Substitutions in a nanobody against Vigna RPM1

The starting design is a 118-residue nanobody (VHH) that sits with all three CDRs against the strands and adjoining loops of its target, the disease resistance protein RPM1 from Vigna. The target sequence may be just one domain of that protein.

Target sequence: MDSLKGALGGNPCLRSLWIGKMDAECFPNEGLLPLSLTSLAISHCRNLKELDYKGLHQLSSLKTLSLCLCSNLQCLPEEGLPKSVSYLEIGECPLLKERCQKEGGKDWKKIAHIVTVKIW

Starting nanobody: QVQLVESGGGLVQAGGSLRLSCAASRSNVRVLVMGWYRQAPGKQRELVADIDYGGSADYADSVKGRFTIARDNAKNTAYLQMNSLKPEDTAVYYCNAFLYVFGFRLLWGQGTQVTVSS

Structure prediction before any mutation:
């Protein structure tokens, strides 16, 4: 079941989780992530095509979401991101970057309300 | 401030070997992923190899079986062993590090010339 290939945890002791080099096409499964999580970073997941809203929805404490070097990540969930997210970073994710452009991006409306958005 | 210190590189005959190294300037910073990209004149920068903190590595198809990446987590240092070098491997090789220091940061080294003569 667990398809994670990369190291877990840049700071695993409390409420921060880094998922790196995972080869799954869709993440996270419902119920997989701890509900106390405040920061989630996903990087170098080159096969990842989509984020599963069912796995994110219940993370009511999640404030920071960082996505980096996920070259096949196509879009944000149709339902958007958890309302608690106030910091969104999207780095070196070319497909998602195009979708999240302020002018004409199909996913811009899903992130326009987020306090801090960094796309690079 | 975290900086990348690169070493290795140079001129080598086809079939030869070189070893690149790249160290983060602070050993108490967790570097999540380290690796090398390369850029030949007139071409886009491309991944050569990277390796995460847990030891999982990826390689470009063109270098599989010839190049090996490894890391020493205690020293925040990565090594790229390049064997069976070909003229097509000629490029500037850039060390790359992905780390968490008050947020995520993606750092690039200054670049190291590797020239493989036929």
């Amino acid at each position: 079941m667990d398809s994670l290939k990369g190291a877990l945890g840049g700071n695993p002791c409390l409420r921060s989780l880094w998922i790196g080099k995972m080869d799954a096409e869709c993440f996270p499964n419902e119920g997989l992530l701890p509900l106390s999580l405040t920061s989630l970073a996903i990087s170098h997941c080159r096969n990842l095509k989509e984020l599963d809203y069912k796995g994110l929805h219940q993370l009511s404490s999640l404030k920071t979401l960082s996505l980096c070097l996920c070259s096949n990540l196509q879009c944000l969930p149709e339902e958007g991101l958890p309302k608690s997210v106030s910091y969104l970073e999207i780095g070196e994710c070319p497909l998602l970057k195009e979708r999240c452009q302020k002018e004409g991006g199909k996913d811009w409306k899903k992130i326009a309300h987020i306090v801090t958005v960094k796309i690079w | 401030q975290v900086q990348l210190v690169e070493s290795g590189g140079g001129l080598v005959q086809a079939g030869g070997s070189l070893r690149l190294s790249c160290a983060a300037s602070r050993s108490n910073v967790r570097v999540l992923v380290m690796g090398w990209y390369r850029q030949a004149p007139g071409k886009q920068r491309e991944l050569v190899a990277d390796i995460d903190y847990g030891g999982s590595a990826d390689y470009a198809d063109s270098v599989k079986g010839r190049f090996t990446i490894a890391r020493d987590n205690a020293k925040n240092t990565a090594y790229l062993q390049m064997n069976s070098l070909k003229p097509e491997d000629t490029a500037v090789y850039y060390c790359n590090a992905f780390l968490y220091v008050f947020g995520f940061r993606l750092l690039w080294g200054q670049g190291t010339q590797v020239t493989v003569s036929s």

All structures and outcomes here are computed, not measured, with effects on binding inferred from how the predicted interfaces score. Numbering runs sequentially along each chain and follows no antibody scheme.

In CDR1, Leu32 and Val33 rest on target Trp18, and Val33 also meets target His44. In CDR2, Asp50 and Asp58 form salt bridges with target Lys21 and Arg46, while Asp52 lies against that lysine. In CDR3, Phe98 covers target Ser43, His44 and Cys68, Phe104 contacts target Trp18, Ala41 and Ser66, and Leu106 leans on target Leu69 and Trp120. Each candidate is made from, and compared with, the best design so far, called the reference.

1. Phe98Leu, in CDR3, scores far above the starting design and becomes the reference. The leucine keeps only target His44 among the ring's former partners, and the nanobody shifts its pose. Binder Tyr53 now reaches target Trp18, while binder Tyr100 settles against target Ala41 and hydrogen bonds to target Ser66. A smaller side chain at 98 probably lets the rest of the loop seat better, which outweighs the local contacts given up.

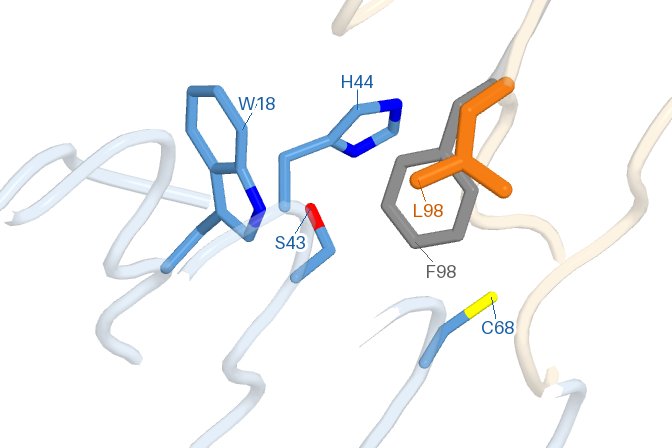
Phe98Leu beside target Trp18, Ser43, His44 and Cys68, with the old side chain in gray, the new one in orange and target residues in blue. Here and below, any dashes link polar atoms that lie close in one sampled model; the description keeps to bonds found in a majority of the models.

2. Leu32Ile/Tyr100Gln, spanning CDR1 and CDR3, scores far below the reference. Leu32 had rested on target Trp18 and Tyr100 on target Ala41 and Ser66, but this candidate cannot be placed reliably, so its contacts are unknown. Glutamine lacks tyrosine's flat packing surface, and isoleucine branches closer to the backbone than leucine. Either or both could be responsible.

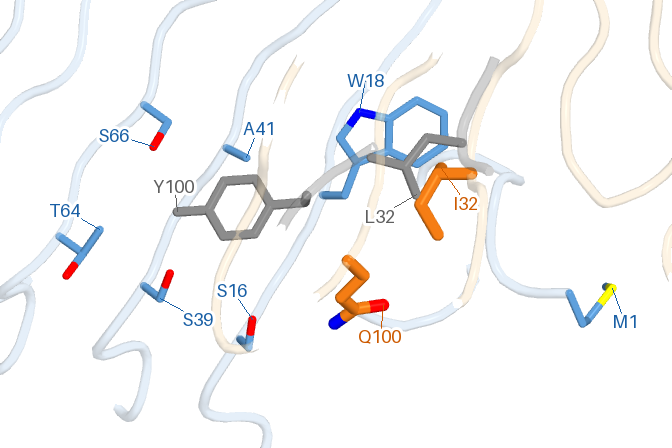
Leu32Ile/Tyr100Gln, with target residues including Trp18, Ala41 and Ser66.

3. With Val29Ala/Ser56Lys, the design scores above the reference, and both substitutions are carried forward. Position 29 in CDR1 has no consistent target contact with either side chain. In CDR2, Ser56 only grazed target Lys21, whereas Lys56 lies along it, hydrogen bonds to its backbone and forms a salt bridge with target Asp23. Lysine's reach and positive charge are a plausible explanation, although neither substitution is tested alone.

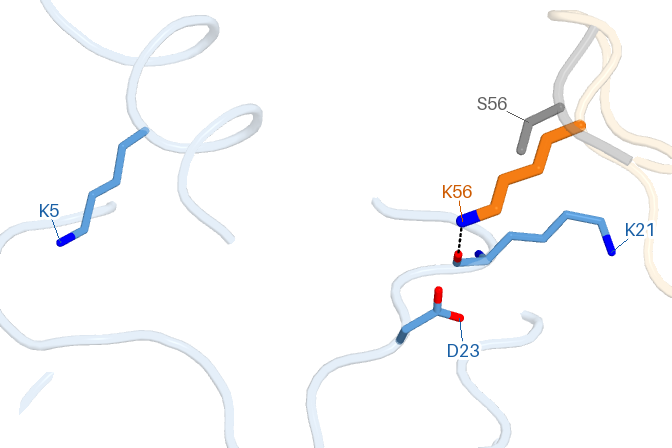
Ser56Lys with target Lys5, Lys21 and Asp23.

4. Leu98Phe restores the original CDR3 residue and scores far below the reference. The ring regains target Ser43 and Cys68 alongside His44, but binder Tyr100 loses its packing against target Ala41 and Ser66, and binder Phe104 loses target Ile42. This supports the reading of candidate 1: bulk at 98 seems to gain contacts at its neighbours' expense.

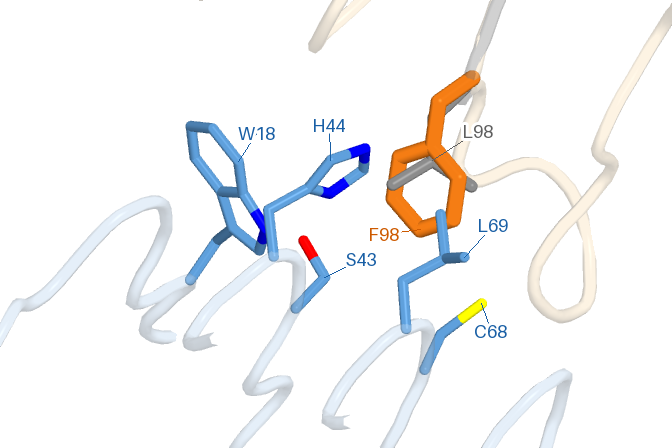
Leu98Phe among target Trp18, Ser43, His44, Cys68 and Leu69.

5. Leu32Phe, in CDR1, comes in far below the reference. Phenylalanine still contacts target Trp18, but the nanobody moves. Binder Val33 meets target Lys21, and in the framework, Tyr37 meets target Leu69 and Arg45 pairs with target Glu92. Meanwhile binder Leu98 leaves target His44, and binder Tyr100 loses target Ala41 and its hydrogen bond to Ser66. The larger ring apparently fits only by unseating part of CDR3.

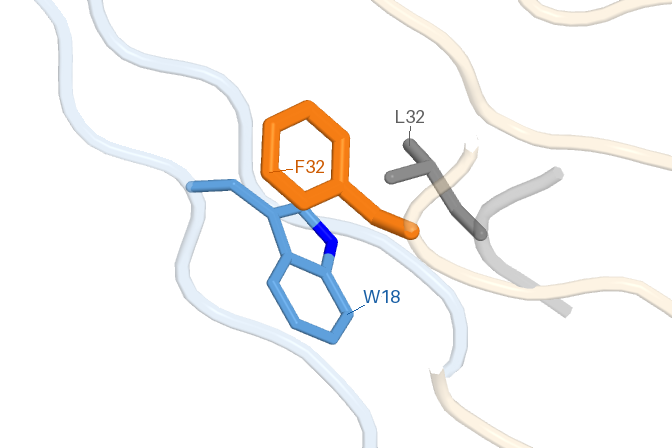
Leu32Phe next to target Trp18.

6. The pair Arg30Ile/Tyr53Ile, in CDR1 and CDR2, scores below the reference. Neither original residue holds a steady target contact in this reference. Afterwards Ile30 still has none, and Ile53 only brushes target Trp18. The contacts do not explain the drop or show which substitution causes it.

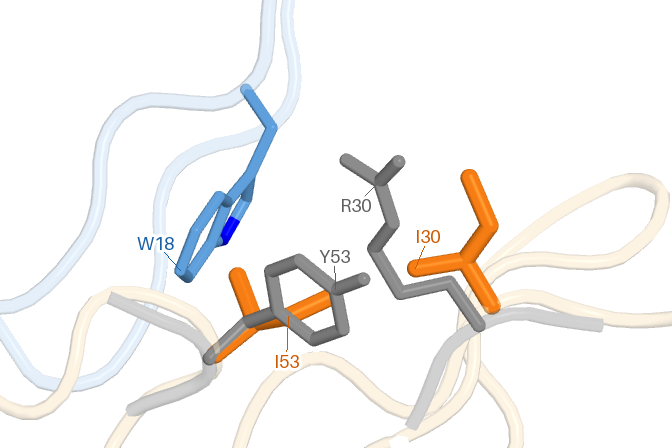
Arg30Ile/Tyr53Ile, shown with target Trp18.

7. Leu32Glu puts the score far below that of the reference. Where leucine lay against target Trp18, glutamate hardly reaches it, and binder Phe104 also loses target Ile42. A charged carboxylate is probably a poor replacement for hydrocarbon beside the indole ring. Together with candidate 5, this suggests that both size and nonpolar character matter at this CDR1 position.

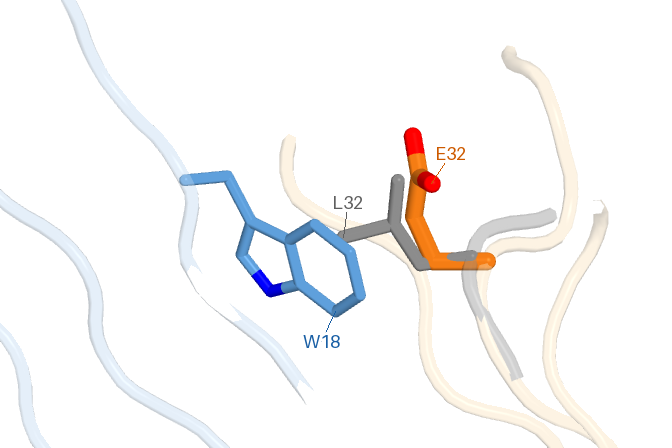
Leu32Glu next to target Trp18.

8. Gly103Tyr, in CDR3, scores far below the reference. Despite its size, tyrosine only skims target Tyr87 and Glu89, as glycine did. Elsewhere, binder Lys56 loses its salt bridge to target Asp23, and binder Tyr100 loses both its packing and its hydrogen bond with target Ser66. Glycine may allow a loop shape that is harder to adopt with a side chain present.

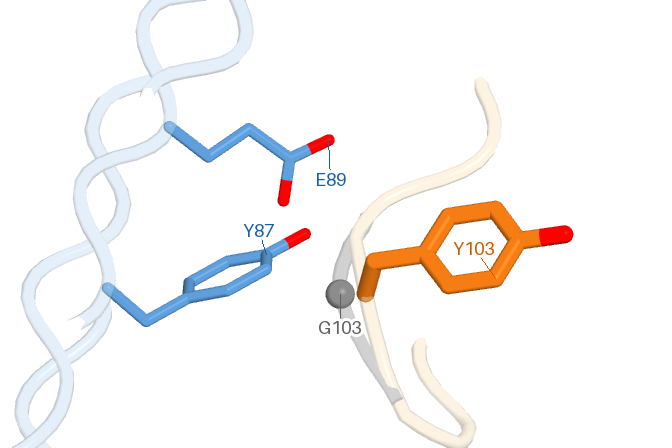
Gly103Tyr near target Tyr87 and Glu89.

9. The CDR1 substitution Val33Gln lands far below the reference. Valine touched both Trp18 and His44 on the target, while glutamine keeps only His44. The binder framework also lets go of target Arg46, losing a hydrogen bond from Tyr37 and packing from Leu47. A compact nonpolar side chain seems to suit the space by the two target rings better than a long polar one.

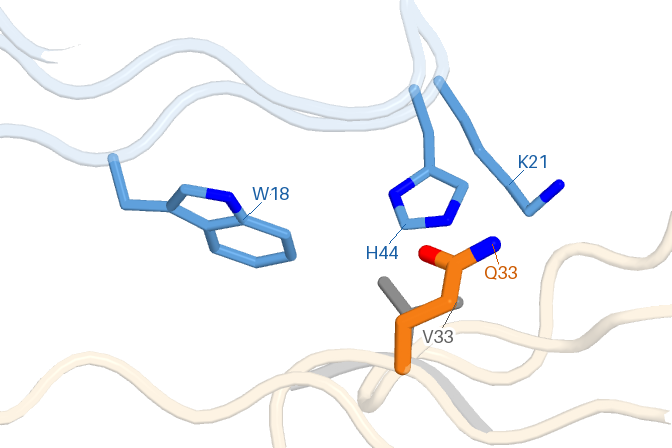
Val33Gln with target Trp18, Lys21 and His44.

10. Asp58Lys reverses a charge in CDR2 and scores far below the reference. The aspartate formed a salt bridge with target Lys21, and with lysine in its place the prediction finds no dependable binding mode. The likely cause is that attraction turns to repulsion near target Lys21 and Arg46. Compare binder Lys56, which has target Asp23 within reach as a partner.

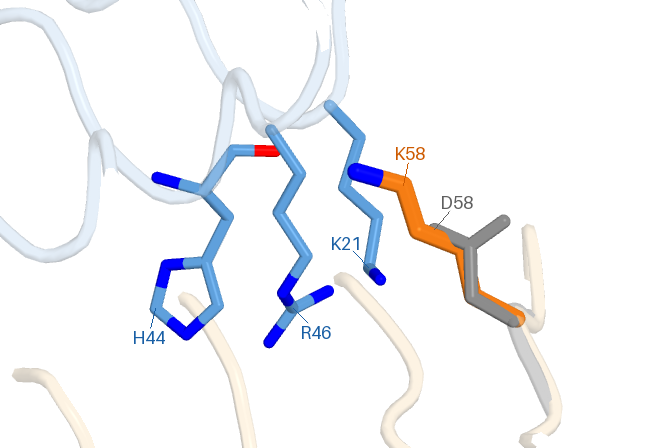
Asp58Lys laid onto the earlier design's pose, with target Lys21, His44 and Arg46.

11. Leu98Thr scores above the reference and is kept, joining Ala29 and Lys56. Threonine holds the same CDR3 contact with target His44, and binder Tyr100 gains target Leu8, although framework Tyr37 and Leu47 lose their contacts with target Arg46. The ranking at 98 follows decreasing size, from phenylalanine through leucine to threonine. Extra room for the loop is a reasonable inference, though threonine's polarity or branching may also contribute.

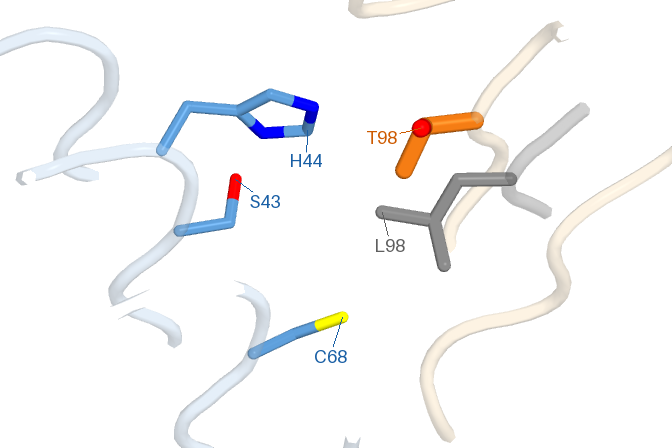
Leu98Thr with target Ser43, His44 and Cys68.

12. With Phe104Lys in CDR3, the candidate falls far below the new reference. The ring had spread across target Trp18, Ala41, Ile42, Ser43, Ser66, Leu67, Cys68, Glu89 and Trp120, and the residue made a backbone hydrogen bond to Glu89. Lysine makes only glancing contact with target Ser66, Cys68 and Glu89. The pose shifts, bringing binder Val33 and Asp50 against target Lys21 and binder Leu47 against target Arg46. Binder Asp58 loses its salt bridge to that arginine, and binder Tyr100 loses target Leu8 and Ala41. A flexible charged chain apparently cannot replace a broad ring here, even with an acidic residue nearby.

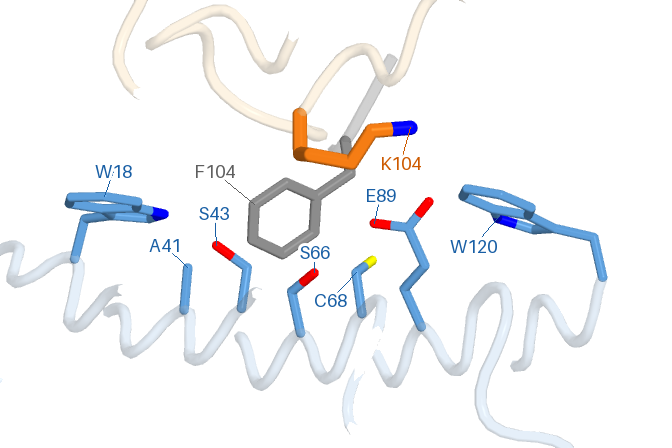
Phe104Lys amid target Trp18, Ala41, Ser43, Ser66, Cys68, Glu89 and Trp120.

13. Ala57Ile, in CDR2, scores below the reference. Both side chains make only marginal contact with target Lys21, so the added bulk buys no packing of its own. Binder Asp52 gains target Trp18, while binder Tyr100 loses target Leu8. A branched residue between the salt-bridging Lys56 and Asp58 may disturb the binder locally, but the contacts give no clear cause.

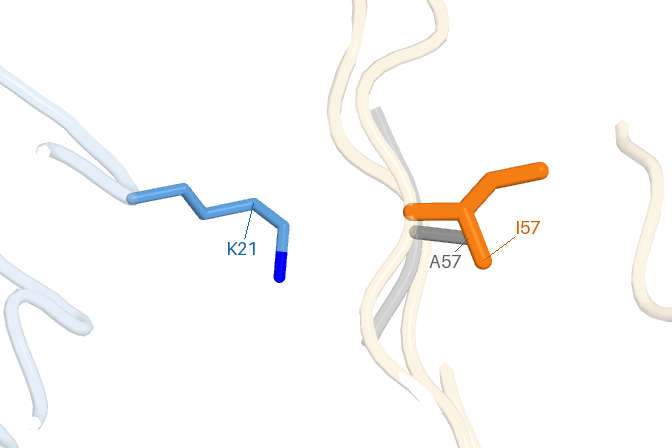
Ala57Ile beside target Lys21.

14. Gly103Lys gives a score below the reference. Like glycine, lysine stays at the fringe of target Tyr87 and Glu89, forming no salt bridge with the glutamate, and binder Tyr100 loses target Leu8. Two quite different side chains have now lowered the score without adding a firm contact, which fits a structural role for glycine in CDR3.

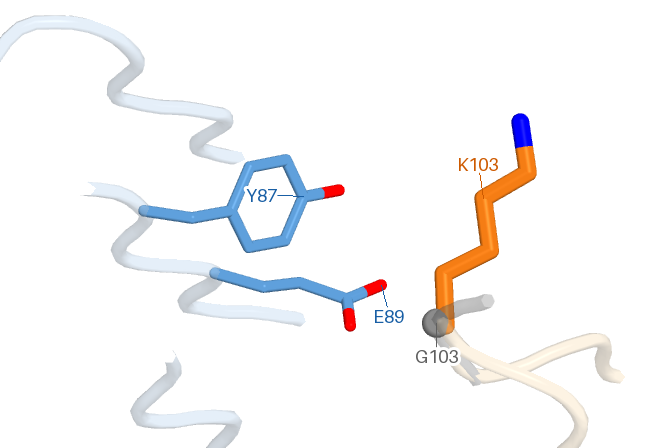
Gly103Lys near target Tyr87 and Glu89.

15. Arg30Ile/Thr98Phe, in CDR1 and CDR3, scores far below the reference. Ile30 gives up the arginine's faint contact with target Gly10, and Phe98 again extends from target His44 onto Ser43 and Cys68. The nanobody repositions and its Leu47 gains target Arg46, but its Tyr100 loses target Leu8, Ala41 and the hydrogen bond to Ser66. The resemblance to candidate 4 points to the phenylalanine, though Arg30Ile may share the blame.

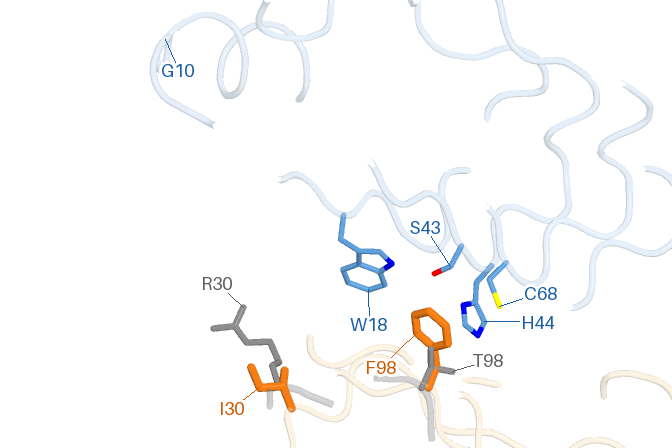
Arg30Ile/Thr98Phe with target Gly10, Trp18, Ser43, His44 and Cys68.

16. Phe102Ser, in CDR3, scores about level with the reference and is not carried forward. Either residue only brushes target Tyr87, so the ring seems to contribute little. Binder Tyr100 loses target Leu8 here too, which suggests that this loss alone does not explain candidates 13 and 14.

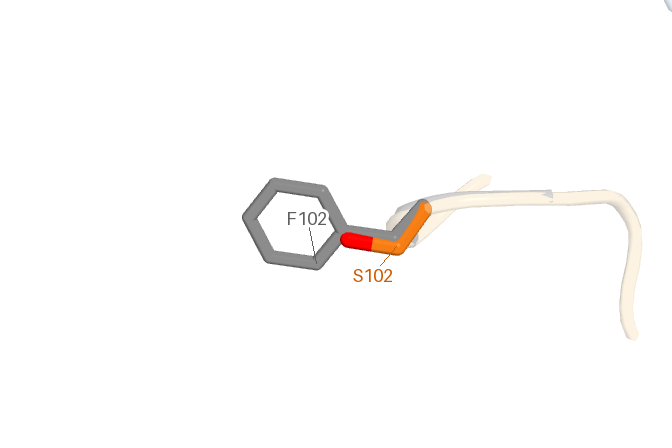
Phe102Ser, with no target residue close enough to be drawn.

The best design overall is candidate 11, which carries Val29Ala/Ser56Lys/Phe98Thr relative to the start. It scores far above the starting design, and its interface is predicted with confidence.

Final nanobody: QVQLVESGGGLVQAGGSLRLSCAASRSNARVLVMGWYRQAPGKQRELVADIDYGGKADYADSVKGRFTIARDNAKNTAYLQMNSLKPEDTAVYYCNATLYVFGFRLLWGQGTQVTVSS

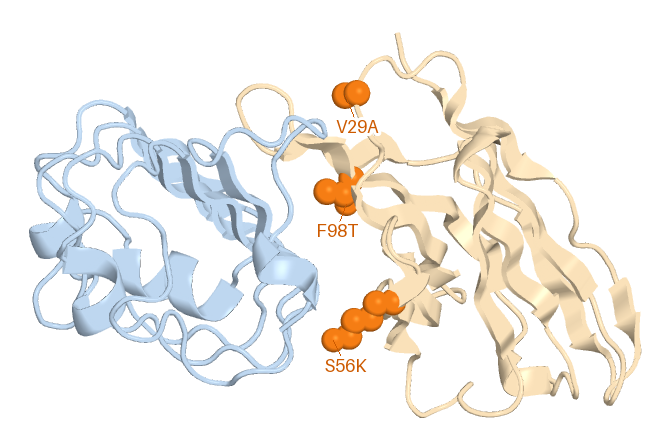
The whole final complex, with the target in pale blue, the binder in pale orange and the side chains that differ from the start as orange spheres.

Against this target, the predictions favor a CDR3 that lays aromatic side chains across the strands. Binder Phe104 covers the surface from target Trp18 to Trp120, binder Tyr100 combines packing on target Ala41 with a hydrogen bond to Ser66, and binder Leu106 adds nonpolar contact at target Cys68, Leu69 and Trp120. That arrangement fares best with a small residue such as threonine at 98, against target His44, and with glycine at 103. In CDR1, the favored partners for target Trp18 are the aliphatic Leu32 and Val33. In CDR2, the predictions favor matched charges: Asp50 and Asp58 facing target Lys21 and Arg46, and probably Lys56 reaching target Asp23.

They disfavor phenylalanine at binder positions 32 and 98, the charged or polar replacements tried at 32, 33 and 104, a positive charge at 58, and added bulk at 57 or 103. Above all, they favor keeping the binder's Tyr100 and Phe104 seated, even if a neighbouring residue must touch less of the target to allow it.